Mutating a nanobody against a DUF6538 domain-containing protein

The target is a DUF6538 domain-containing protein from Microvirga.

Target sequence: MVLKMASPWKDPKSGVFYLRVRVPTDLRAKVKGQTIGLPIGDKIVQAKAGETVKASLRTRDPREAKVRFSTALTALNDYWEAVRKGSQRLS

Starting nanobody, numbered sequentially along the chain: QVQLVESGGGLVQAGGSLRLSCAASGYTDNIYFMGWFRQAPGKEREGVAAMFDRSGHTLYADSVKGRFTISRDKGKNTVYLQMDSLKPEDTATYYCAAQLPGGSGGTYYQWGQGTQVTVSS

Backbone model:
């Protein structure tokens, strides 16, 4: 069980912050390879689902990164719920 | 399958207003977000506004912030785009889109057929 909330991760080369969040274990096989549109700033940033979802927060400002991370994480959790509600393989 | 139907487009004078509607029908339980895109002749399709289904979070292109408002009637699976203070550069075909989970190799979008908005000076 993971209770720790992920936080922005800073790329040491660029100084840019990223969202980097593990895909829930129950969904990994189902969502592997899907591309997820995440709201980051004024844009929808496409992020591919593998073991994790990784997307640039498009900022070097840690305060802005925290806000963008929270918004994007909320949307990502909405995506997981949409996957659980829908059946892409309903047969 | 999800079907999206837009309505509300038309011809309007600069400074005027229009309200677009997009009704989703079919299997809508797994819609992740709905939103509006637009495309003017000779230009690439661009995002205008989006609303994420569960959270209600909204996102706007800079060019329309303060003038356009996305809203919804969740009970009818309908999103709206209120467009105020319209400018000639808002002239475009407006498309409703929904993103759903699925589809390897990219995002799965369902698109409406589009509705024309023409803003005269």
């Amino acid at each position: 069980m993971v209770l720790k909330m992920a936080s922005p991760w800073k790329d040491p080369k660029s100084g840019v912050f990223y969202l980097r969040v593990r895909v829930p274990t129950d969904l990994r096989a189902k969502v592997k390879g899907q591309t997820i549109g995440l709201p980051i700033g004024d844009k929808i940033v496409q992020a591919k689902a593998g073991e994790t979802v990784k997307a640039s927060l498009r900022t070097r400002d840690p305060r802005e990164a925290k806000v963008r991370f929270s918004t994007a994480l909320t949307a990502l959790n909405d995506y997981w719920e949409a996957v659980r509600k829908g059946s892409q393989r309903l047969s | 399958q999800v079907q999206l139907v837009e309505s509300g487009g038309g011809l309007v004078q600069a400074g005027g207003s229009l309200r677009l509607s997009c009704a989703a029908s079919g299997y809508t339980d797994n819609i992740y977000f709905m939103g509006w895109f637009r495309q003017a002749p000779g230009k690439e399709r661009e995002g205008v506004a989006a609303m994420f289904d569960r959270s209600g979070h909204t996102l706007y292109a800079d060019s329309v912030k303060g003038r356009f408002t996305i809203s919804r009637d969740k009970g009818k699976n309908t999103v709206y785009l209120q467009m105020d203070s319209l400018k000639p550069e808002d002239t475009a075909t407006y498309y409703c889109a929904a993103q759903l989970p699925g589809g390897s190799g990219g995002t799965y979008y369902q698109w409406g057929q589009g509705t024309q908005v023409t803003v005269s000076s």

All structures here are models, and every effect on binding was computed rather than measured in an experiment.

The first trial, Y32->G in the nanobody's CDR1, was predicted to be strongly deleterious. The tyrosine had rested against target residues I36, A75, D78 and Y79 and hydrogen-bonded to the backbone of G37 and A75. With glycine, the nanobody could no longer be placed reliably on the target, suggesting that this side chain anchored the complex. The starting design remained the parent sequence, which changed only when a mutation improved on it.

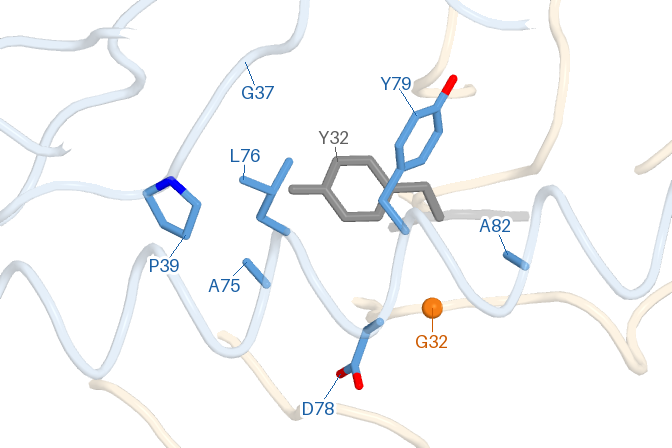
Y32->G near target G37, A75, D78 and Y79, with the old side chain in gray, the new residue in orange and the target in blue. Each close-up shows one of several predicted models, with close polar atoms joined by dashes; some don't hold up in repeat predictions, and the text doesn't count them.

P101->K, in CDR3, was computed to be unfavorable. Proline had lain against Y79, A82 and V83 on a target helix, and lysine kept only A82. New contacts appeared with target Q46, Y79 and T35, but the nanobody's Y32 lost touch with A75 and D78. A compact, nonpolar ring probably suited this hydrophobic patch better than a long, charged chain.

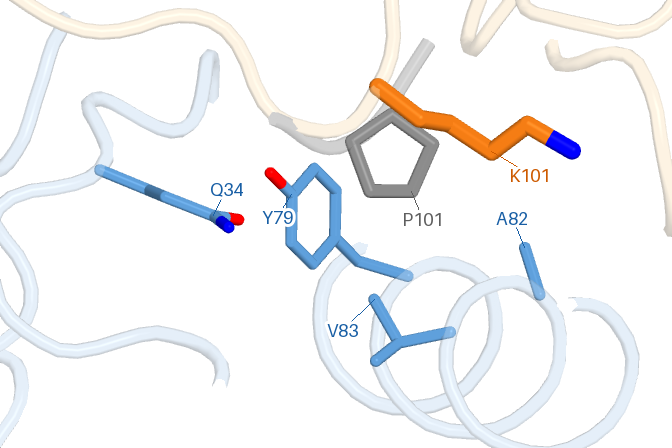
P101->K beside target Y79, A82 and V83.

Y32->K was predicted to be highly deleterious, and it gave no dependable binding geometry. Lysine might seem a natural partner for the target's D78, but the site also includes I36, A75 and Y79, where a flexible cation was probably a poor substitute for a flat ring.

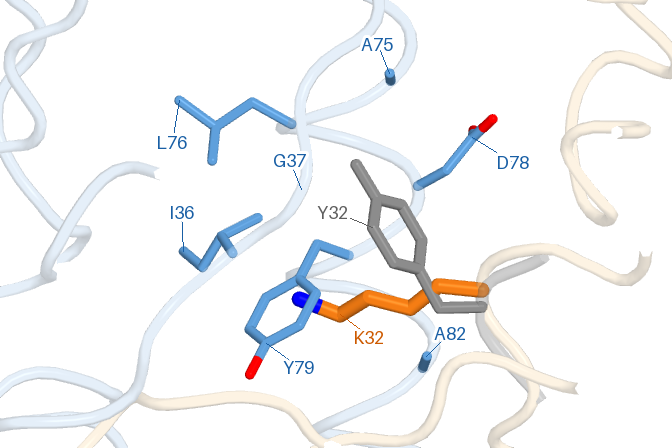
Y32->K laid onto the parent's pose, near target I36, A75, D78 and Y79.

The CDR2 mutation T58->L was predicted to be beneficial. Neither threonine nor leucine made a lasting contact with the target, although the backbone of nanobody framework residue D62 gained a hydrogen bond to target D42. The effect may have been indirect, through the positioning of the neighboring chain, but the contacts did not establish that. L58 was carried forward in the parent sequence.

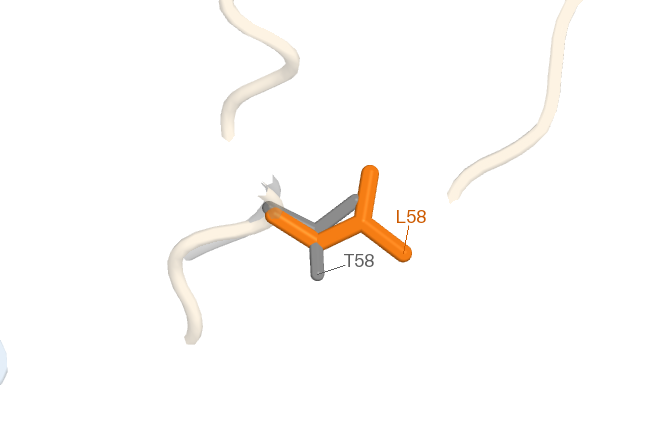
T58->L, with no target residue close enough to be drawn.

Next came D29->S in CDR1, which was predicted to be neutral. Aspartate had only grazed the target's K85 and R89. Serine made a hydrogen bond to K85 through its backbone, and the nanobody's N30 gained contact with target G86. The negative charge seemed to matter little despite the basic residues nearby, and the parent kept D29.

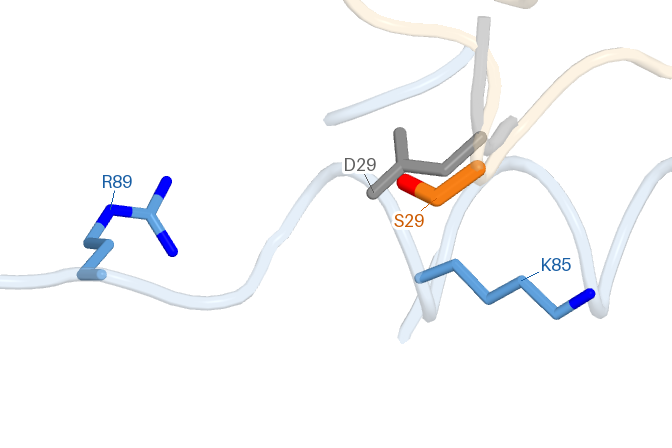
D29->S near target K85 and R89.

Y32->R was computed to be very unfavorable. The tyrosine's contacts around target I36, A75 and Y79 gave way to a complex with no trustworthy arrangement. Arginine has a planar end and can donate hydrogen bonds, but these features apparently could not make up for placing a charge in a largely nonpolar site.

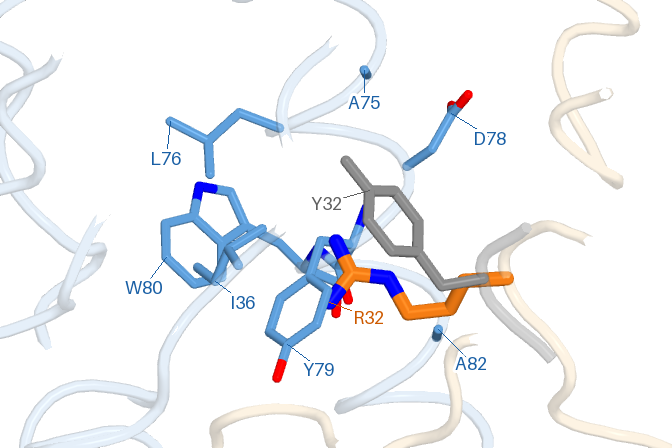
Y32->R superimposed on the parent's pose, among target I36, A75, D78 and Y79.

A large deleterious effect was predicted for Y32->M. Methionine still touched target D78 and Y79, but lost I36, A75 and both of the tyrosine's hydrogen bonds. The nanobody's G102 gained a hydrogen bond to Y79, while S55 lost its backbone bond to D78 and D62 let go of D42. Being hydrophobic was evidently not enough here.

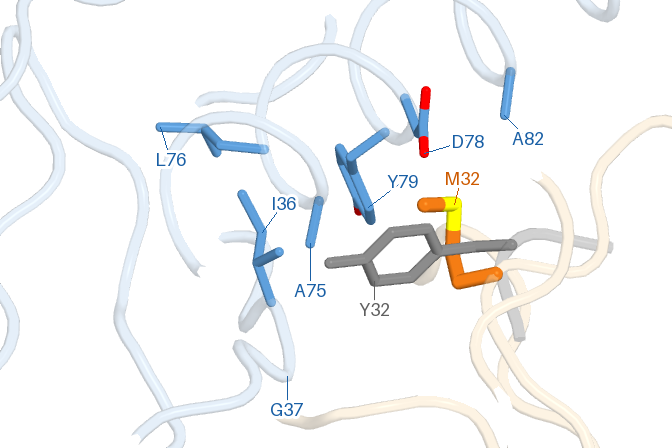
Y32->M with target I36, A75, D78 and Y79.

F33->V, one position along in CDR1, was predicted to be deleterious. Phenylalanine had leaned on target I44, and the shorter valine had no persistent partner. Nanobody Y27 and N30 picked up contacts at target K85 and G86, but the D62 contacts with D42 and the Q99 bond to T35 disappeared. The ring's reach probably helped hold the nanobody against the target's strands.

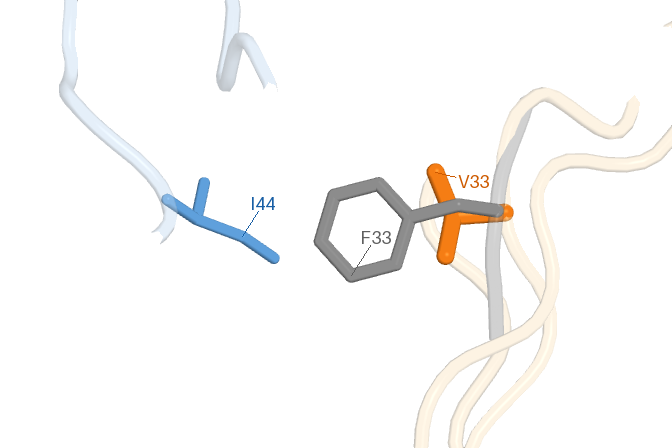
F33->V next to target I44.

In CDR3, S104->E was computed to be neutral. Serine had made no consistent contact, and glutamate merely brushed the target's A29 and K30. Such a fleeting approach to a lysine probably offered little, and the mutation was not retained.

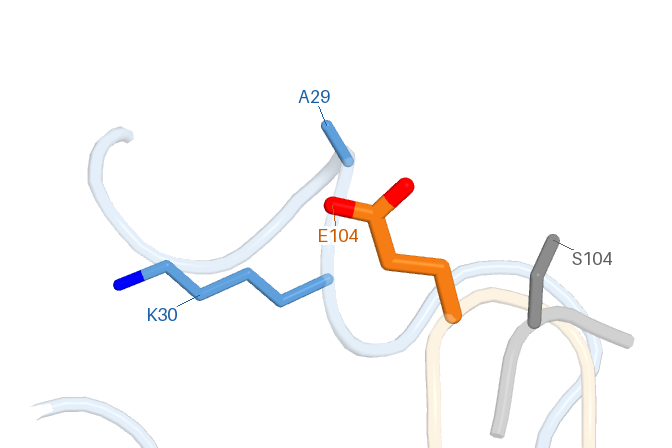
S104->E near target A29 and K30.

Y32->L was predicted to be strongly deleterious. Like methionine, leucine kept target D78 and Y79 but gave up I36, A75 and the hydrogen bonds. The nanobody's S55 again lost its backbone bond to D78, and D62 again separated from D42. These aliphatic chains seemed unable to bridge the target's strand and helix as the ring had.

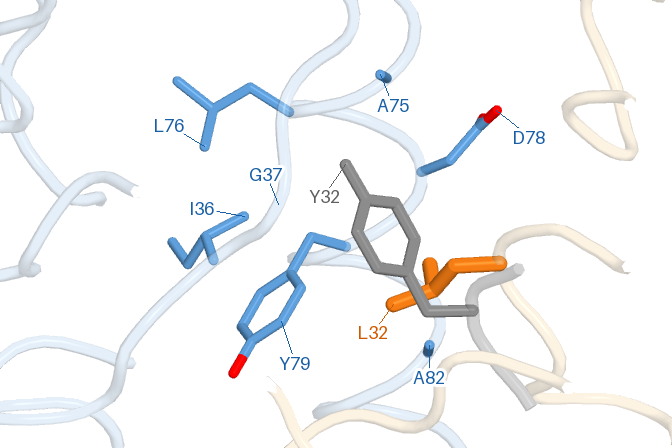
Y32->L with target I36, A75, D78 and Y79.

The prediction for G103->A in CDR3 was neutral. The glycine backbone had hydrogen-bonded to target Q34, whereas alanine held no regular contact. That bond appeared dispensable, but the added methyl group brought no advantage, so glycine stayed.

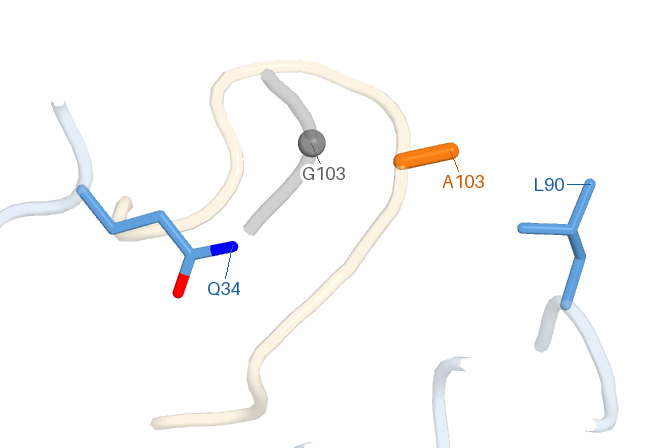
G103->A near target Q34 and L90.

Shortening a CDR3 side chain with Q99->N was computed to be unfavorable. Glutamine had hydrogen-bonded to the backbone of target T35 and G37, and asparagine made neither bond. The backbone bonds from nanobody S55 to D78 and from D62 to D42 also went, although T107 gained contact with target Y79. Asparagine has the same amide on a chain one carbon shorter, so reach was the likely problem.

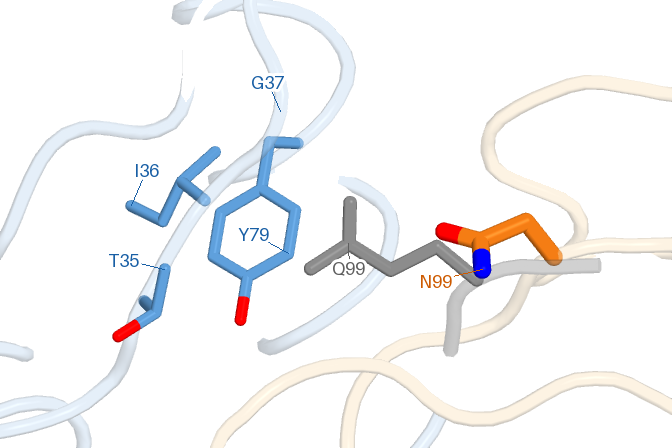
Q99->N beside target T35, I36, G37 and Y79.

G106->R, also in CDR3, was predicted to be neutral and was not kept. Glycine had made marginal contact with target Q34 and T35, and arginine only skimmed Q34. The large side chain probably remained in solvent, where it neither helped nor interfered.

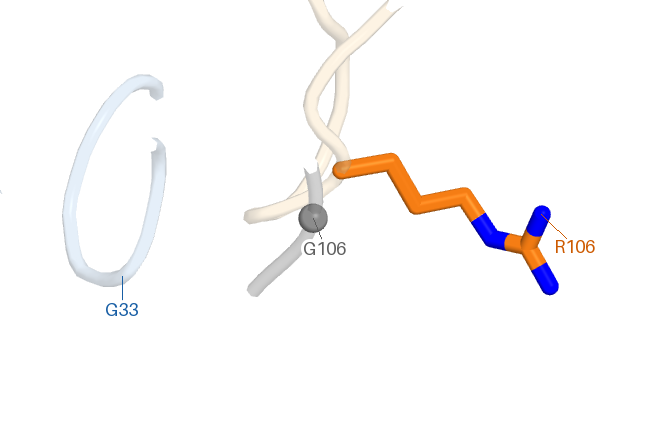
G106->R near target G33.

Y32->F was computed to be neutral. Phenylalanine preserved the contacts with target I36, A75, D78 and Y79 while losing the hydrogen bonds to the G37 and A75 backbone. Since the two residues differ only by a hydroxyl, this implied that the ring's fit supplied most of the tyrosine's value. The parent sequence kept Y32.

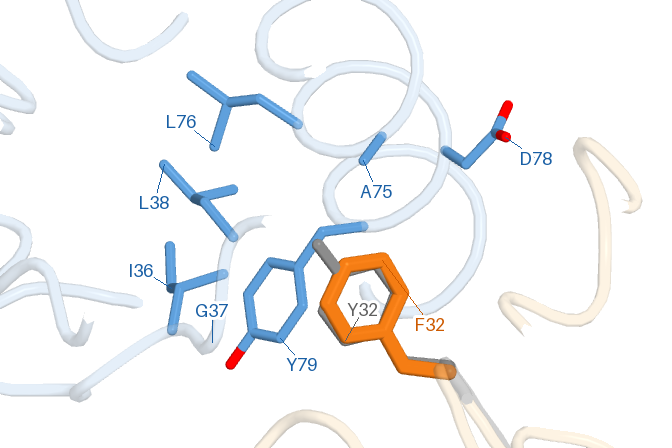
Y32->F among target I36, G37, A75, D78 and Y79.

Y32->W was predicted to be deleterious. Tryptophan hydrogen-bonded to the target's G37 backbone and touched A75, D78 and Y79, but lost I36 and the bond to A75. Nanobody Y27 and H57 parted from target R89 and T71, respectively, and S55 lost its backbone bond to D78. The larger ring system may have nudged the nanobody away from the helix.

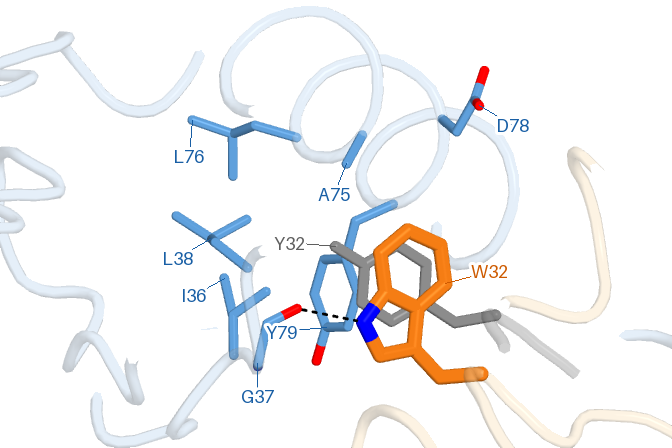
Y32->W among target I36, G37, A75, D78 and Y79.

For A50->V in CDR2, the computed effect was neutral. Alanine had hardly reached target I44, and valine made a proper hydrophobic contact with it. The contacts did not explain why this brought no gain, and the parent kept alanine.

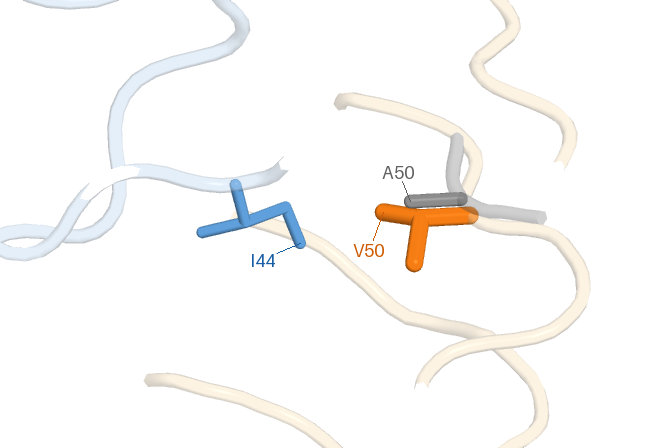
A50->V next to target I44.

Y109->L in CDR3 was computed to be favorable. Tyrosine had hydrogen-bonded to target Q46, while leucine had no enduring contact of its own. The loop around it made new ones: the backbones of nanobody G103 and G105 hydrogen-bonded to target T35, and Y108 settled against Q46, although L59 lost target I44. Removing the tyrosine may have let CDR3 lie closer along the target's strand. L109 joined L58 in the parent sequence.

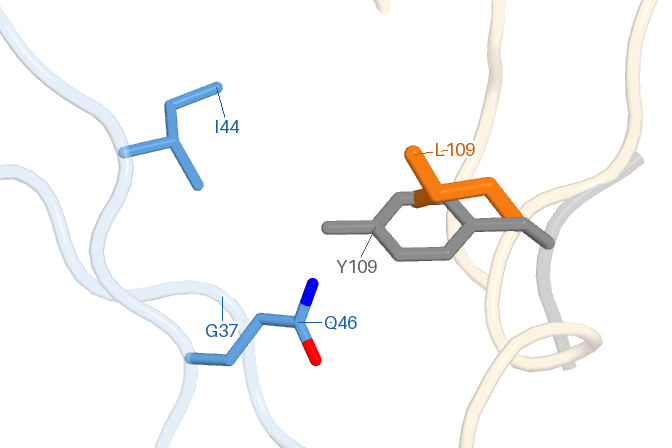
Y109->L near target G37, I44 and Q46.

On that parent, Y32->T was predicted to be deleterious. Threonine retained only target Y79. The nanobody's R54 formed a salt bridge with D78 and Q99 came to rest on Y79, but the hydrogen bonds from D29 to K85 and from Q99 to T35 were lost. The small side chain probably left the site underfilled. The penalty was milder than with methionine or leucine, perhaps because neighbors compensated, though the parent also differed.

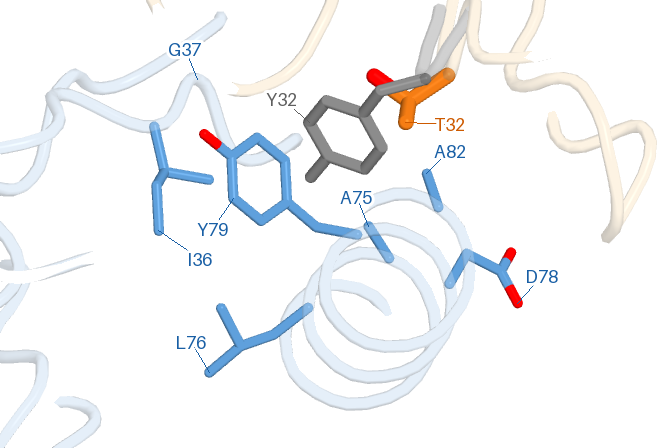
Y32->T with target I36, A75, D78 and Y79.

H57->L in CDR2 was predicted to be beneficial. Histidine had touched target P39 and T71. Leucine kept only T71, and the nanobody's L59 regained its contact with target I44. A nonpolar side chain may have suited the threonine's methyl group and allowed CDR2 to seat better. The mutation was kept.

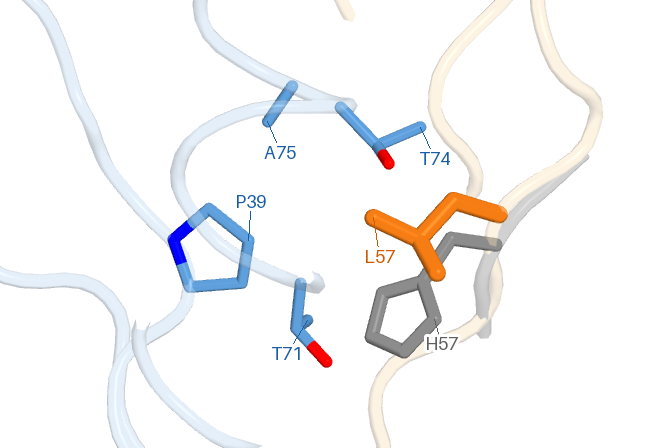
H57->L near target P39, T71, T74 and A75.

The best design overall carried H57->L/T58->L/Y109->L. It was predicted to be far more favorable than the starting nanobody, and its interface was modelled with confidence.

Final sequence: QVQLVESGGGLVQAGGSLRLSCAASGYTDNIYFMGWFRQAPGKEREGVAAMFDRSGLLLYADSVKGRFTISRDKGKNTVYLQMDSLKPEDTATYYCAAQLPGGSGGTYLQWGQGTQVTVSS

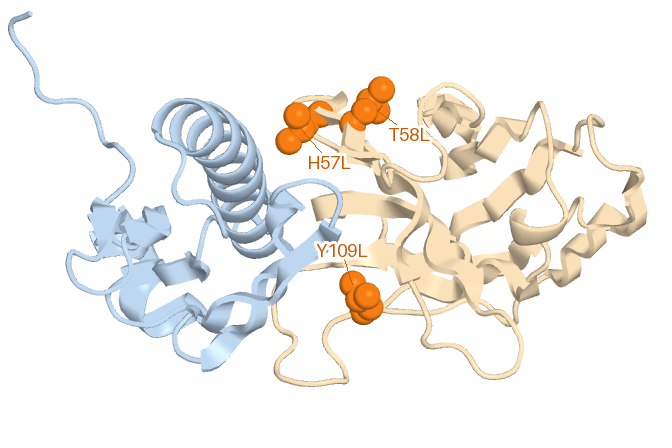
The final complex, with the target in pale blue, the nanobody in pale orange and the side chains from H57->L/T58->L/Y109->L as orange spheres.

For this target, the predictions favor above all a single aromatic ring, tyrosine or phenylalanine, at nanobody position 32, spanning target I36, A75, D78 and Y79. They also favor phenylalanine at 33 to reach target I44, glutamine at 99 to bond with the T35 and G37 backbone, and proline at 101 against Y79, A82 and V83, though each was compared with just one alternative. In CDR2, F52 and L59 covered target P39 while R54 and S55 met D78, but none of these was mutated.

The computed gains came from leucine at nanobody position 57, against target T71, and at 58 and 109, where the benefit seemed indirect. The predictions argue against charged, aliphatic, small or oversized residues at 32, shorter side chains at 33 and 99, and lysine at 101. The changes tried at 29, 50, 103, 104 and 106 made little predicted difference, even when they added a contact.